The target was a carboxymuconolactone decarboxylase family protein from the DPANN group.

Target sequence: MAELFDKDYMKASAKFKEASKEQVEAFKKYKETLTKGPFDKKTSELLMLAAGIAIQCDYCIDSHSKKAKAAGATSEELAFVVHLAAEVKHGATVSYGLKALQE

Starting nanobody, numbered sequentially: QVQLVESGGGLVQPGGSLRLSCAASGFDIEFYIMNWYRQVPGQGLEWVTSITLSGRTSYADSVKGRFTVSRDNPKSTVSLQMNSLKPEDTGVYYCMAFDFDDYTLEHWGQGTQVTVSS

Predicted structure:
């Protein structure tokens, strides 16, 4: 797992927030709208977990697996989310990997 | 009201130990990455350790093997066991809760003083 925090994290975070005030305020409002979406908490967390797995975001997996469990996700459901994310990556890998066989 | 309160700081001799505690209220620490930072005299704010939602830990090189972070979600507390303390560990220690899913959410405590001196 790549370390998120290091000696420079807070300085970089402060620079980003200072340079991005409008975006940060817009982001807060955007985040609020996601809590009122069409899926219940468990489904939303499983969807975000699948996306986190597909992009291999360790912190996303840690956060969303824990939140999904707290919302009632079972080990069987979590394992199936892994399979679904892997299926998407498998399809993309094969489809684009065929370029290696082209002349 | 969101609040983090650190305790357990004090004066200790080099080689000694201290256990810091961070008590949270007004939010559920279960869903946050919990962190310890320190303000060392004459230096900026320095990251010390983090513990994720699932309990995975990471440490600054300067404290590895000497410090241990833990969390007790039912009690809403985070602890920092500090062993083999050095004068360089002197500073104000802050507890911080970070939401990876919303990088704008940071909750900070007011700090507890740790002094390592003969």
């Amino acid at each position: 797992m790549a370390e998120l925090f290091d000696k420079d994290y807070m300085k970089a975070s402060a620079k980003f927030k200072e340079a991005s005030k409008e975006q940060v305020e817009a982001f807060k409002k955007y985040k609020e709208t996601l809590t009122k979406g069409p899926f219940d908490k468990k489904t939303s967390e499983l969807l975000m977990l699948a996306a986190g797995i597909a992009i291999q975001c360790d912190y996303c997996i840690d956060s969303h697996s824990k939140k999904a469990k707290a919302a009632g996700a079972t080990s069987e459901e979590l394992a199936f989310v892994v399979h679904l994310a892997a299926e998407v990556k498998h399809g993309a890998t094969v489809s684009y990997g065929l370029k290696a066989l082209q002349e | 009201q969101v609040q983090l309160v650190e305790s357990g700081g004090g004066l200790v001799q080099p080689g000694g130990s201290l256990r810091l505690s961070c008590a949270a209220s007004g939010f559920d620490i279960e869903f946050y990455i919990m962190n310890w930072y320190r303000q060392v005299p004459g230096q900026g704010l320095e990251w010390v350790t983090s513990i994720t939602l699932s309990g995975r830990t990471s440490y600054a090189d300067s404290v590895k093997g000497r410090f241990t972070v833990s969390r007790d979600n039912p009690k809403s507390t985070v602890s920092l066991q500090m062993n083999s303390l050095k004068p360089e560990d002197t500073g104000v220690y802050y507890c911080m809760a970070f939401d990876f899913d919303d990088y704008t959410l940071e909750h900070w405590g007011q700090g507890t003083q740790v002094t390592v001196s003969s």

All structures and outcomes were computed rather than measured, with each mutation's effect inferred from how a predictive model rated the interface.

## Trial 1: positions 31, 53 and 54

The binder received F to L at position 31, L to T at position 53 and S to Y at position 54. In CDR1, F31 had packed against the target's K67 and A70; in CDR2, L53 and S54 had hydrogen-bonded to its D62. The variant scored below the reference, initially the starting design. No reliable pose emerged, and no single mutation could be blamed.

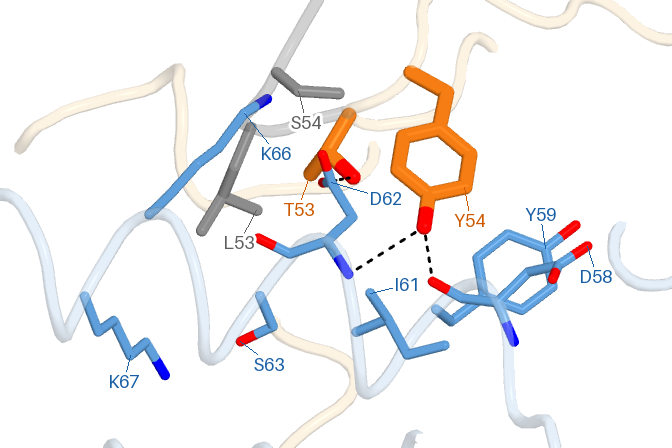
L to T at position 53 and S to Y at position 54 near target D62, S63 and K66, with old side chains gray, new ones orange and target residues blue. These views use one predicted model apiece and draw its polar contacts as dashes; the text counts only contacts that most of the models share.

## Trial 2: position 103

Y to G at position 103 removed a CDR3 ring that had rested on the target's F16 and F27. Predicted affinity fell sharply. The model found no convincing placement, suggesting that this aromatic packing anchored the loop.

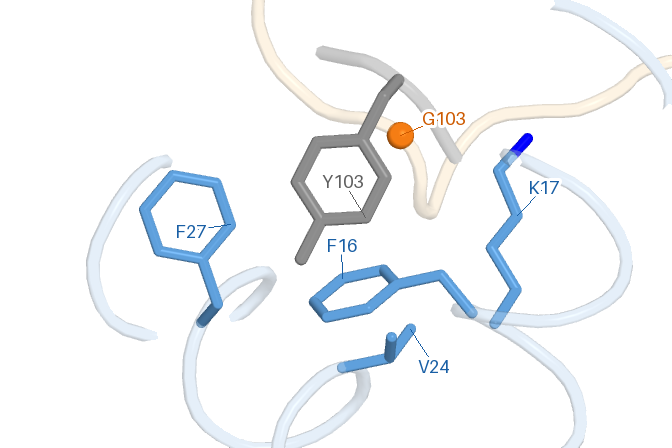
Y to G at position 103, with target F16 and F27.

## Trial 3: positions 52 and 103

T to P at position 52 accompanied Y to N at position 103. T52 had touched the target's Y59 and hydrogen-bonded to its D62, while Y103 had met its F16 and F27. This pair scored far below the reference, without a dependable pose. Losing the ring again might have sufficed, although proline also lacks threonine's hydroxyl.

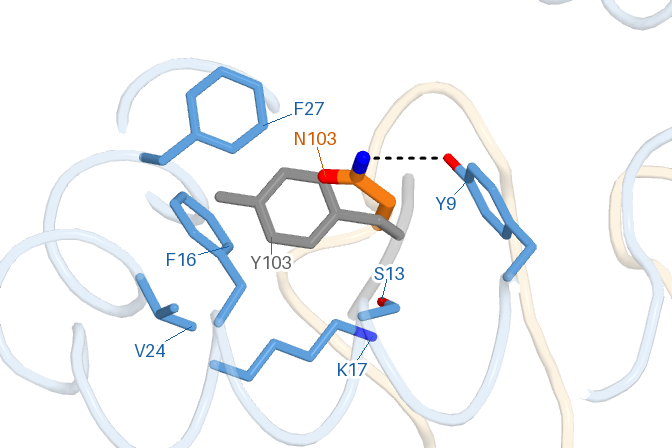
Y to N at position 103, with target F16, K17 and F27.

## Trial 4: position 30

E to Q at position 30 neutralized a CDR1 residue that had formed a salt bridge with the target's K66. Predicted affinity rose, and the variant became the reference. Q30 only grazed K66, while the binder's F31 gained packing there and its M96 reached target F5. The binder's T52 lost contacts. The salt bridge was apparently dispensable, but these shifts did not clearly explain the gain.

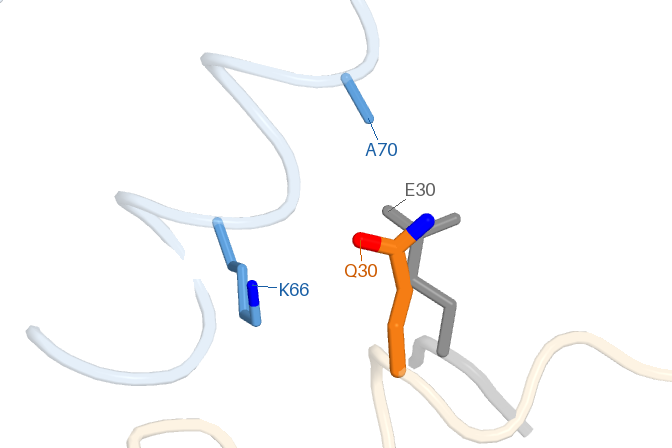
E to Q at position 30, with target K66 and A70.

## Trial 5: positions 31 and 101

F to L at position 31 was paired with D to E at position 101. F31 had lain against the target's K66, K67 and A70. In CDR3, D101 had hydrogen-bonded to the target's K31, S63 and H64 and formed a salt bridge with its K67. Predicted affinity dropped steeply. The pose was uncertain, though both mutations could have disturbed contacts around K67.

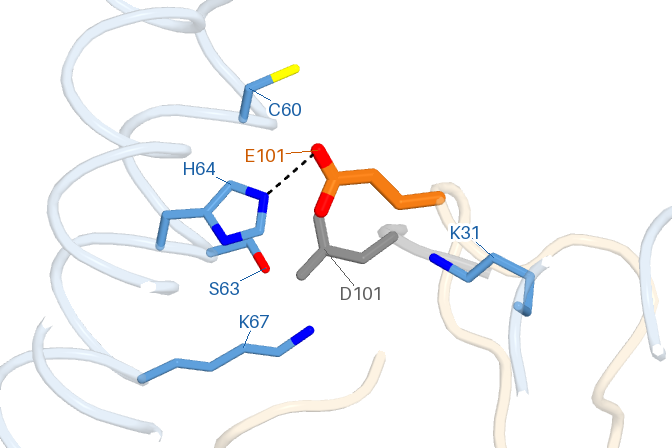
D to E at position 101, with target K31, S63, H64 and K67.

## Trial 6: positions 31, 53 and 100

This trial combined F to W at position 31, L to I at position 53 and F to L at position 100. F31 and L53 had covered the target helix bearing K66, and F100 had packed against target L4, C57, Y59 and C60. The design scored far below the reference and had no trustworthy pose. All three positions stayed hydrophobic, so shape probably mattered.

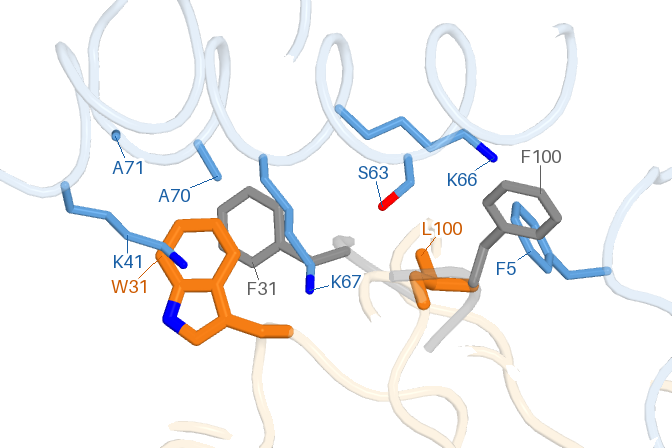
F to L at position 100 and F to W at position 31, with target F5, K66, K67 and A70.

## Trial 7: position 101

D to E at position 101, now alone, lengthened the side chain that had linked the target's K31, S63, H64 and K67. Predicted affinity fell. E101 bonded to and packed against only H64, so the extra methylene probably misaligned the polar network. The decline was milder than in trial 5, implicating L31 in that larger loss.

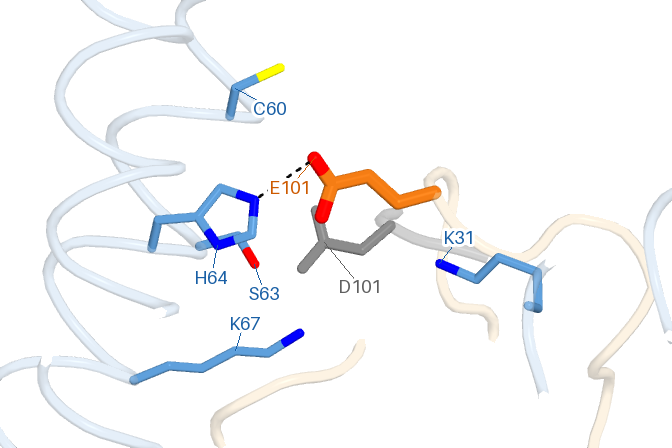
D to E at position 101, with target S63, H64 and K67.

## Trial 8: positions 53, 58 and 104

The mutations were L to N at position 53, S to G at position 58 and T to V at position 104. L53 had contacted the target's D62, S63 and K66, S58 its E3, and T104 its F27 and K28. Together they scored far below the reference. With no credible pose, the cause remained unresolved.

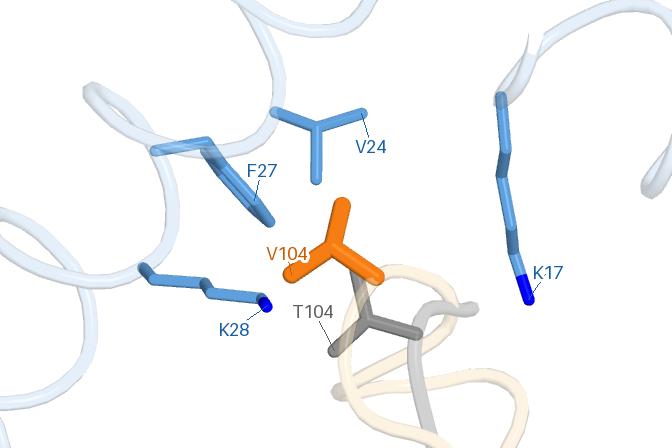
T to V at position 104, with target V24, F27 and K28.

## Trial 9: positions 33 and 101

I to Q at position 33 joined D to E at position 101. I33, in CDR1, had packed against the target's F5 and Y59, and D101 had held its polar network. Predicted affinity fell a long way. Q33 touched only F5, E101 only H64, and the binder's L53 and S54 lost hydrogen bonds to target D62. Comparison with trial 7 suggested that a polar amide suited this aromatic patch poorly.

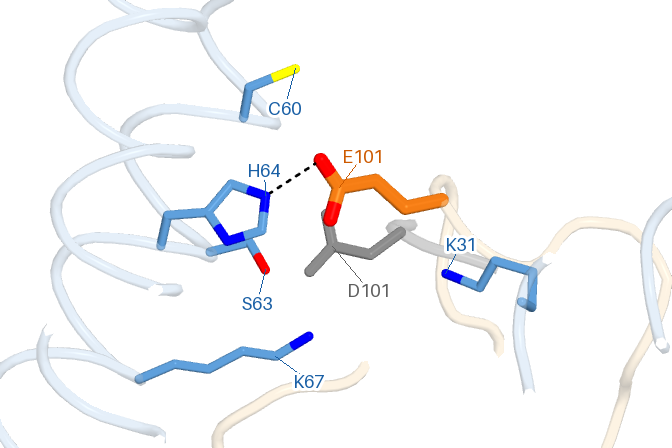
D to E at position 101, with target C60, S63 and H64.

## Trial 10: positions 35 and 101

N to I at position 35 was combined with D to E at position 101. N35 had touched the target's F5, and D101 its K31, S63, H64 and K67. The pair scored above the reference and replaced it. I35 packed against target M10, E101 engaged H64, and the binder's S50 gained a hydrogen bond to the backbone of target F5. Since E101 alone had lowered the score, the credit pointed to isoleucine, plausibly a better partner for nonpolar methionine.

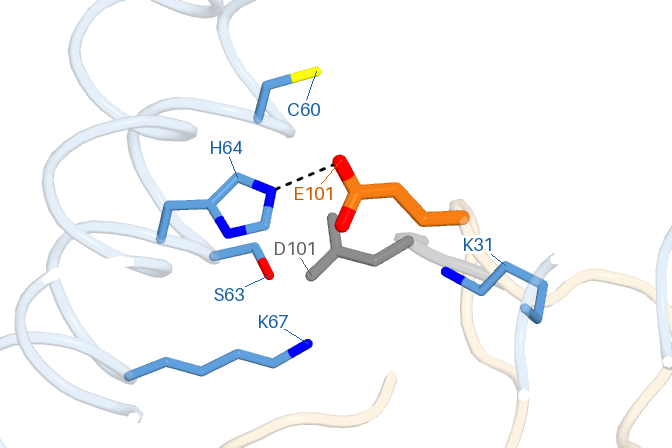
D to E at position 101, with target K31, H64 and K67.

## Trial 11: position 104

T to A at position 104 trimmed a CDR3 side chain that had touched the target's V24, F27 and K28. Predicted affinity rose, and the mutation was carried forward. A104 kept only K28, but the binder's D99 gained a salt bridge to target K67 and its E101 a backbone hydrogen bond to target K31. The smaller residue may have let the loop settle better.

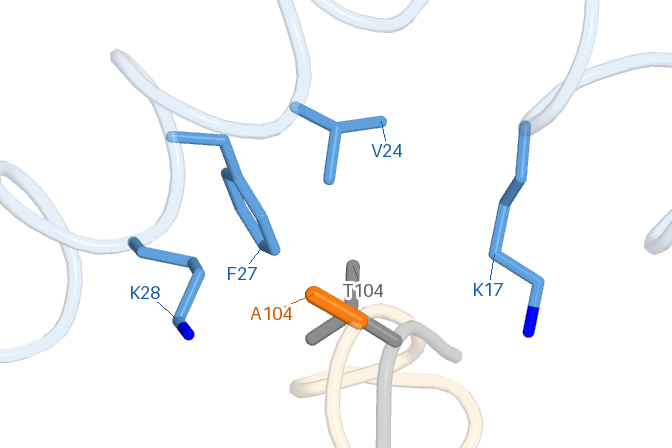
T to A at position 104, with target V24, F27 and K28.

## Trial 12: positions 29, 31 and 58

I to L at position 29 came with F to L at position 31 and S to A at position 58. I29 had made no consistent contact, F31 had touched the target's K67 and A70, and S58 had met its E3 and hydrogen-bonded to its L4 backbone. Scoring above the reference, the trio took its place. L29 still made no lasting contact, L31 kept K67, and A58 packed against target E3 and D6. No mutation could be credited individually, but L31 was evidently tolerated in this background.

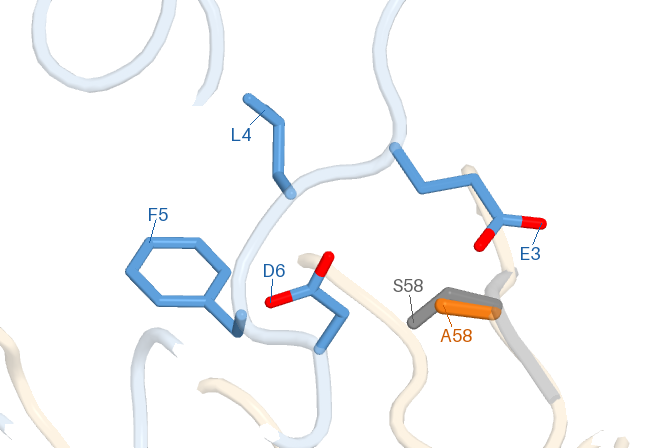
S to A at position 58, with target E3, L4 and D6.

## Trial 13: positions 30 and 106

Q to I at position 30 was tested with E to M at position 106. Q30 had only brushed the target's A70, whereas E106, in CDR3, had formed a salt bridge with its K17. Predicted affinity declined. I30 remained peripheral, M106 found no stable partner, and the binder's D99 and E101 lost contacts. The missing charge pair was a plausible cause, though not isolated.

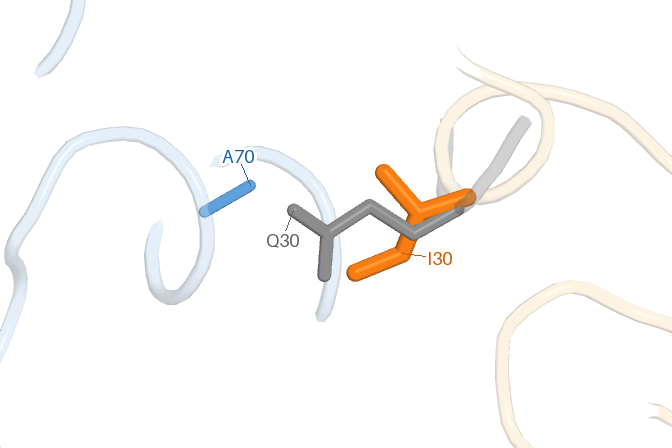
Q to I at position 30, with target A70.

## Trial 14: positions 31 and 103

The binder received L to V at position 31 and Y to F at position 103. L31 had packed against the target's K67, and Y103 against its F16, K17 and F27. The result scored below the reference. V31 retained K67, while F103 kept F16 and a backbone bond to K17 but traded K17 and F27 packing for V24. Either the shorter valine or the missing hydroxyl could have been responsible.

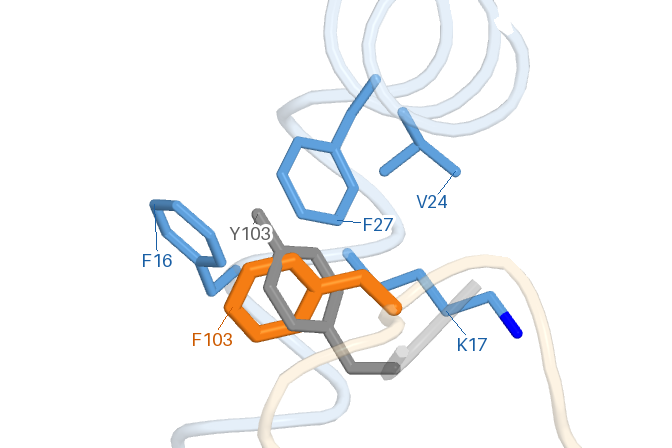
Y to F at position 103, with target F16, K17, V24 and F27.

## Trial 15: position 101

E to D at position 101 shortened the residue that had bonded to the target's H64 and, through its backbone, to target K31. Predicted affinity was essentially unchanged, and the reference stayed. D101 kept the backbone bond and exchanged H64 for a salt bridge with K31, apparently an even trade. Unlike in trial 7, either acid served.

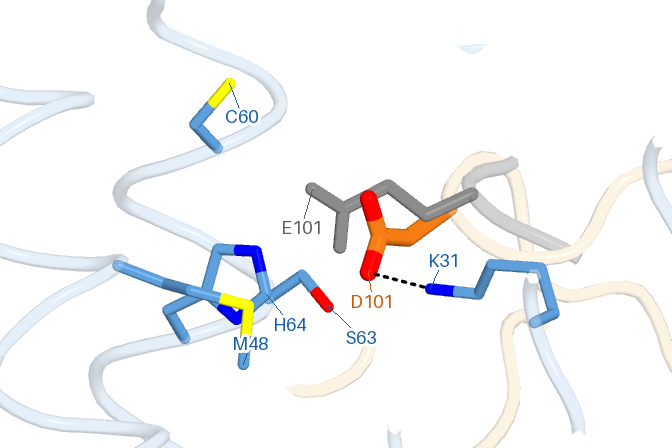
E to D at position 101, with target K31 and H64.

## Trial 16: positions 30 and 101

Q to E at position 30 was added to E to D at position 101. Q30 had skimmed the target's A70, and E101 had engaged its K31 and H64. The variant scored about level with the reference, which was retained. D101 behaved as in trial 15, and E30 hardly reached the target, probably explaining why its charge now mattered little.

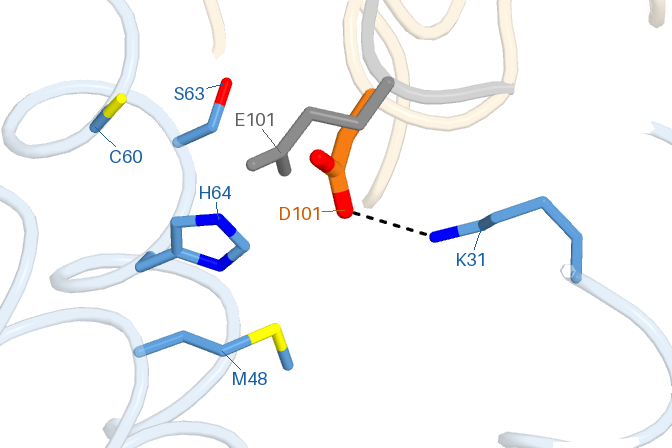
E to D at position 101, with target K31, S63 and H64.

## Trial 17: position 100

F to M at position 100 replaced a CDR3 ring set against the target's F5, Y59 and C60. Predicted affinity fell. M100 kept F5 and Y59 and added a backbone hydrogen bond to Y59, but lost C60, while the binder's T52 and L53 lost bonds to target D62. A flexible chain probably filled this aromatic site less well than a flat ring.

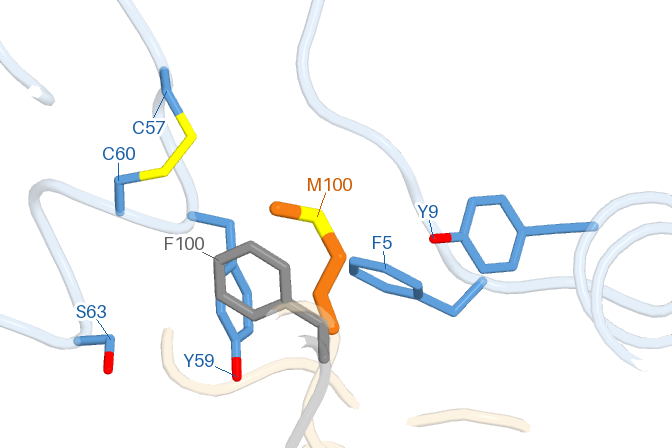
F to M at position 100, with target F5, Y59 and C60.

## Trial 18: position 58

A to N at position 58 enlarged a CDR2 residue that had packed against the target's E3 and D6. It scored below the reference. N58 kept both contacts and added a hydrogen bond to the target's L4 backbone, so the contacts did not explain the decline.

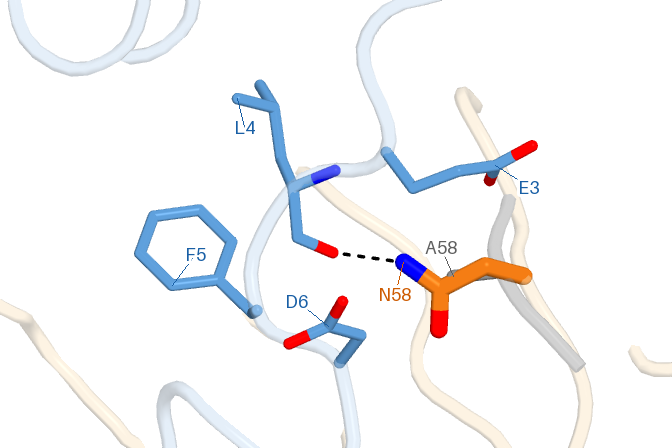
A to N at position 58, with target E3, L4 and D6.

## What the predictions favored

The best design came from trial 12. It carried L29, Q30, L31, I35, A58, E101 and A104, and scored far above the start, with a confidently predicted interface.

Final sequence: QVQLVESGGGLVQPGGSLRLSCAASGFDLQLYIMIWYRQVPGQGLEWVTSITLSGRTAYADSVKGRFTVSRDNPKSTVSLQMNSLKPEDTGVYYCMAFDFEDYALEHWGQGTQVTVSS

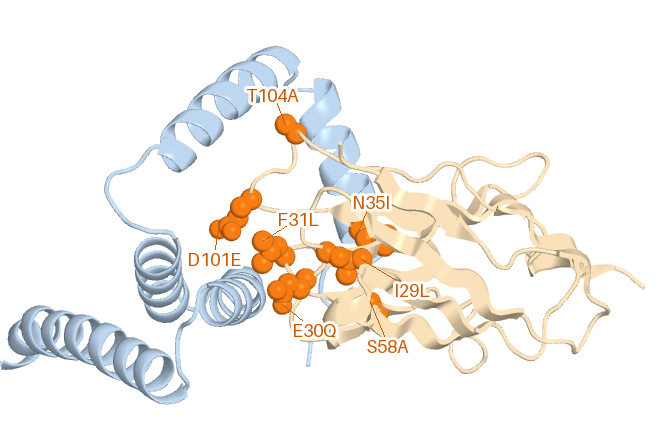
The final complex, with the target pale blue, the binder pale orange and side chains differing from the start as orange spheres.

The predictions favored nonpolar cover for the target's F5, Y9, M10 and Y59, supplied by the binder's I33, I35, F98 and F100, and an aromatic Y103 against target F16 and F27. Small alanines suited binder positions 104 and 58.

Around this packing, the favored design had the binder's T52, L53 backbone and S54 hydrogen-bonding to target D62. Its acidic D99 and E106 paired with target K67 and K17, and either acid ultimately worked at position 101, beside target K31 and H64.

The predictions argued against removing the rings at binder positions 100 and 103, placing glutamine at 33 or using asparagine at 58. Variants altering position 52, 53, 54 or 106 also scored lower, though always alongside other mutations.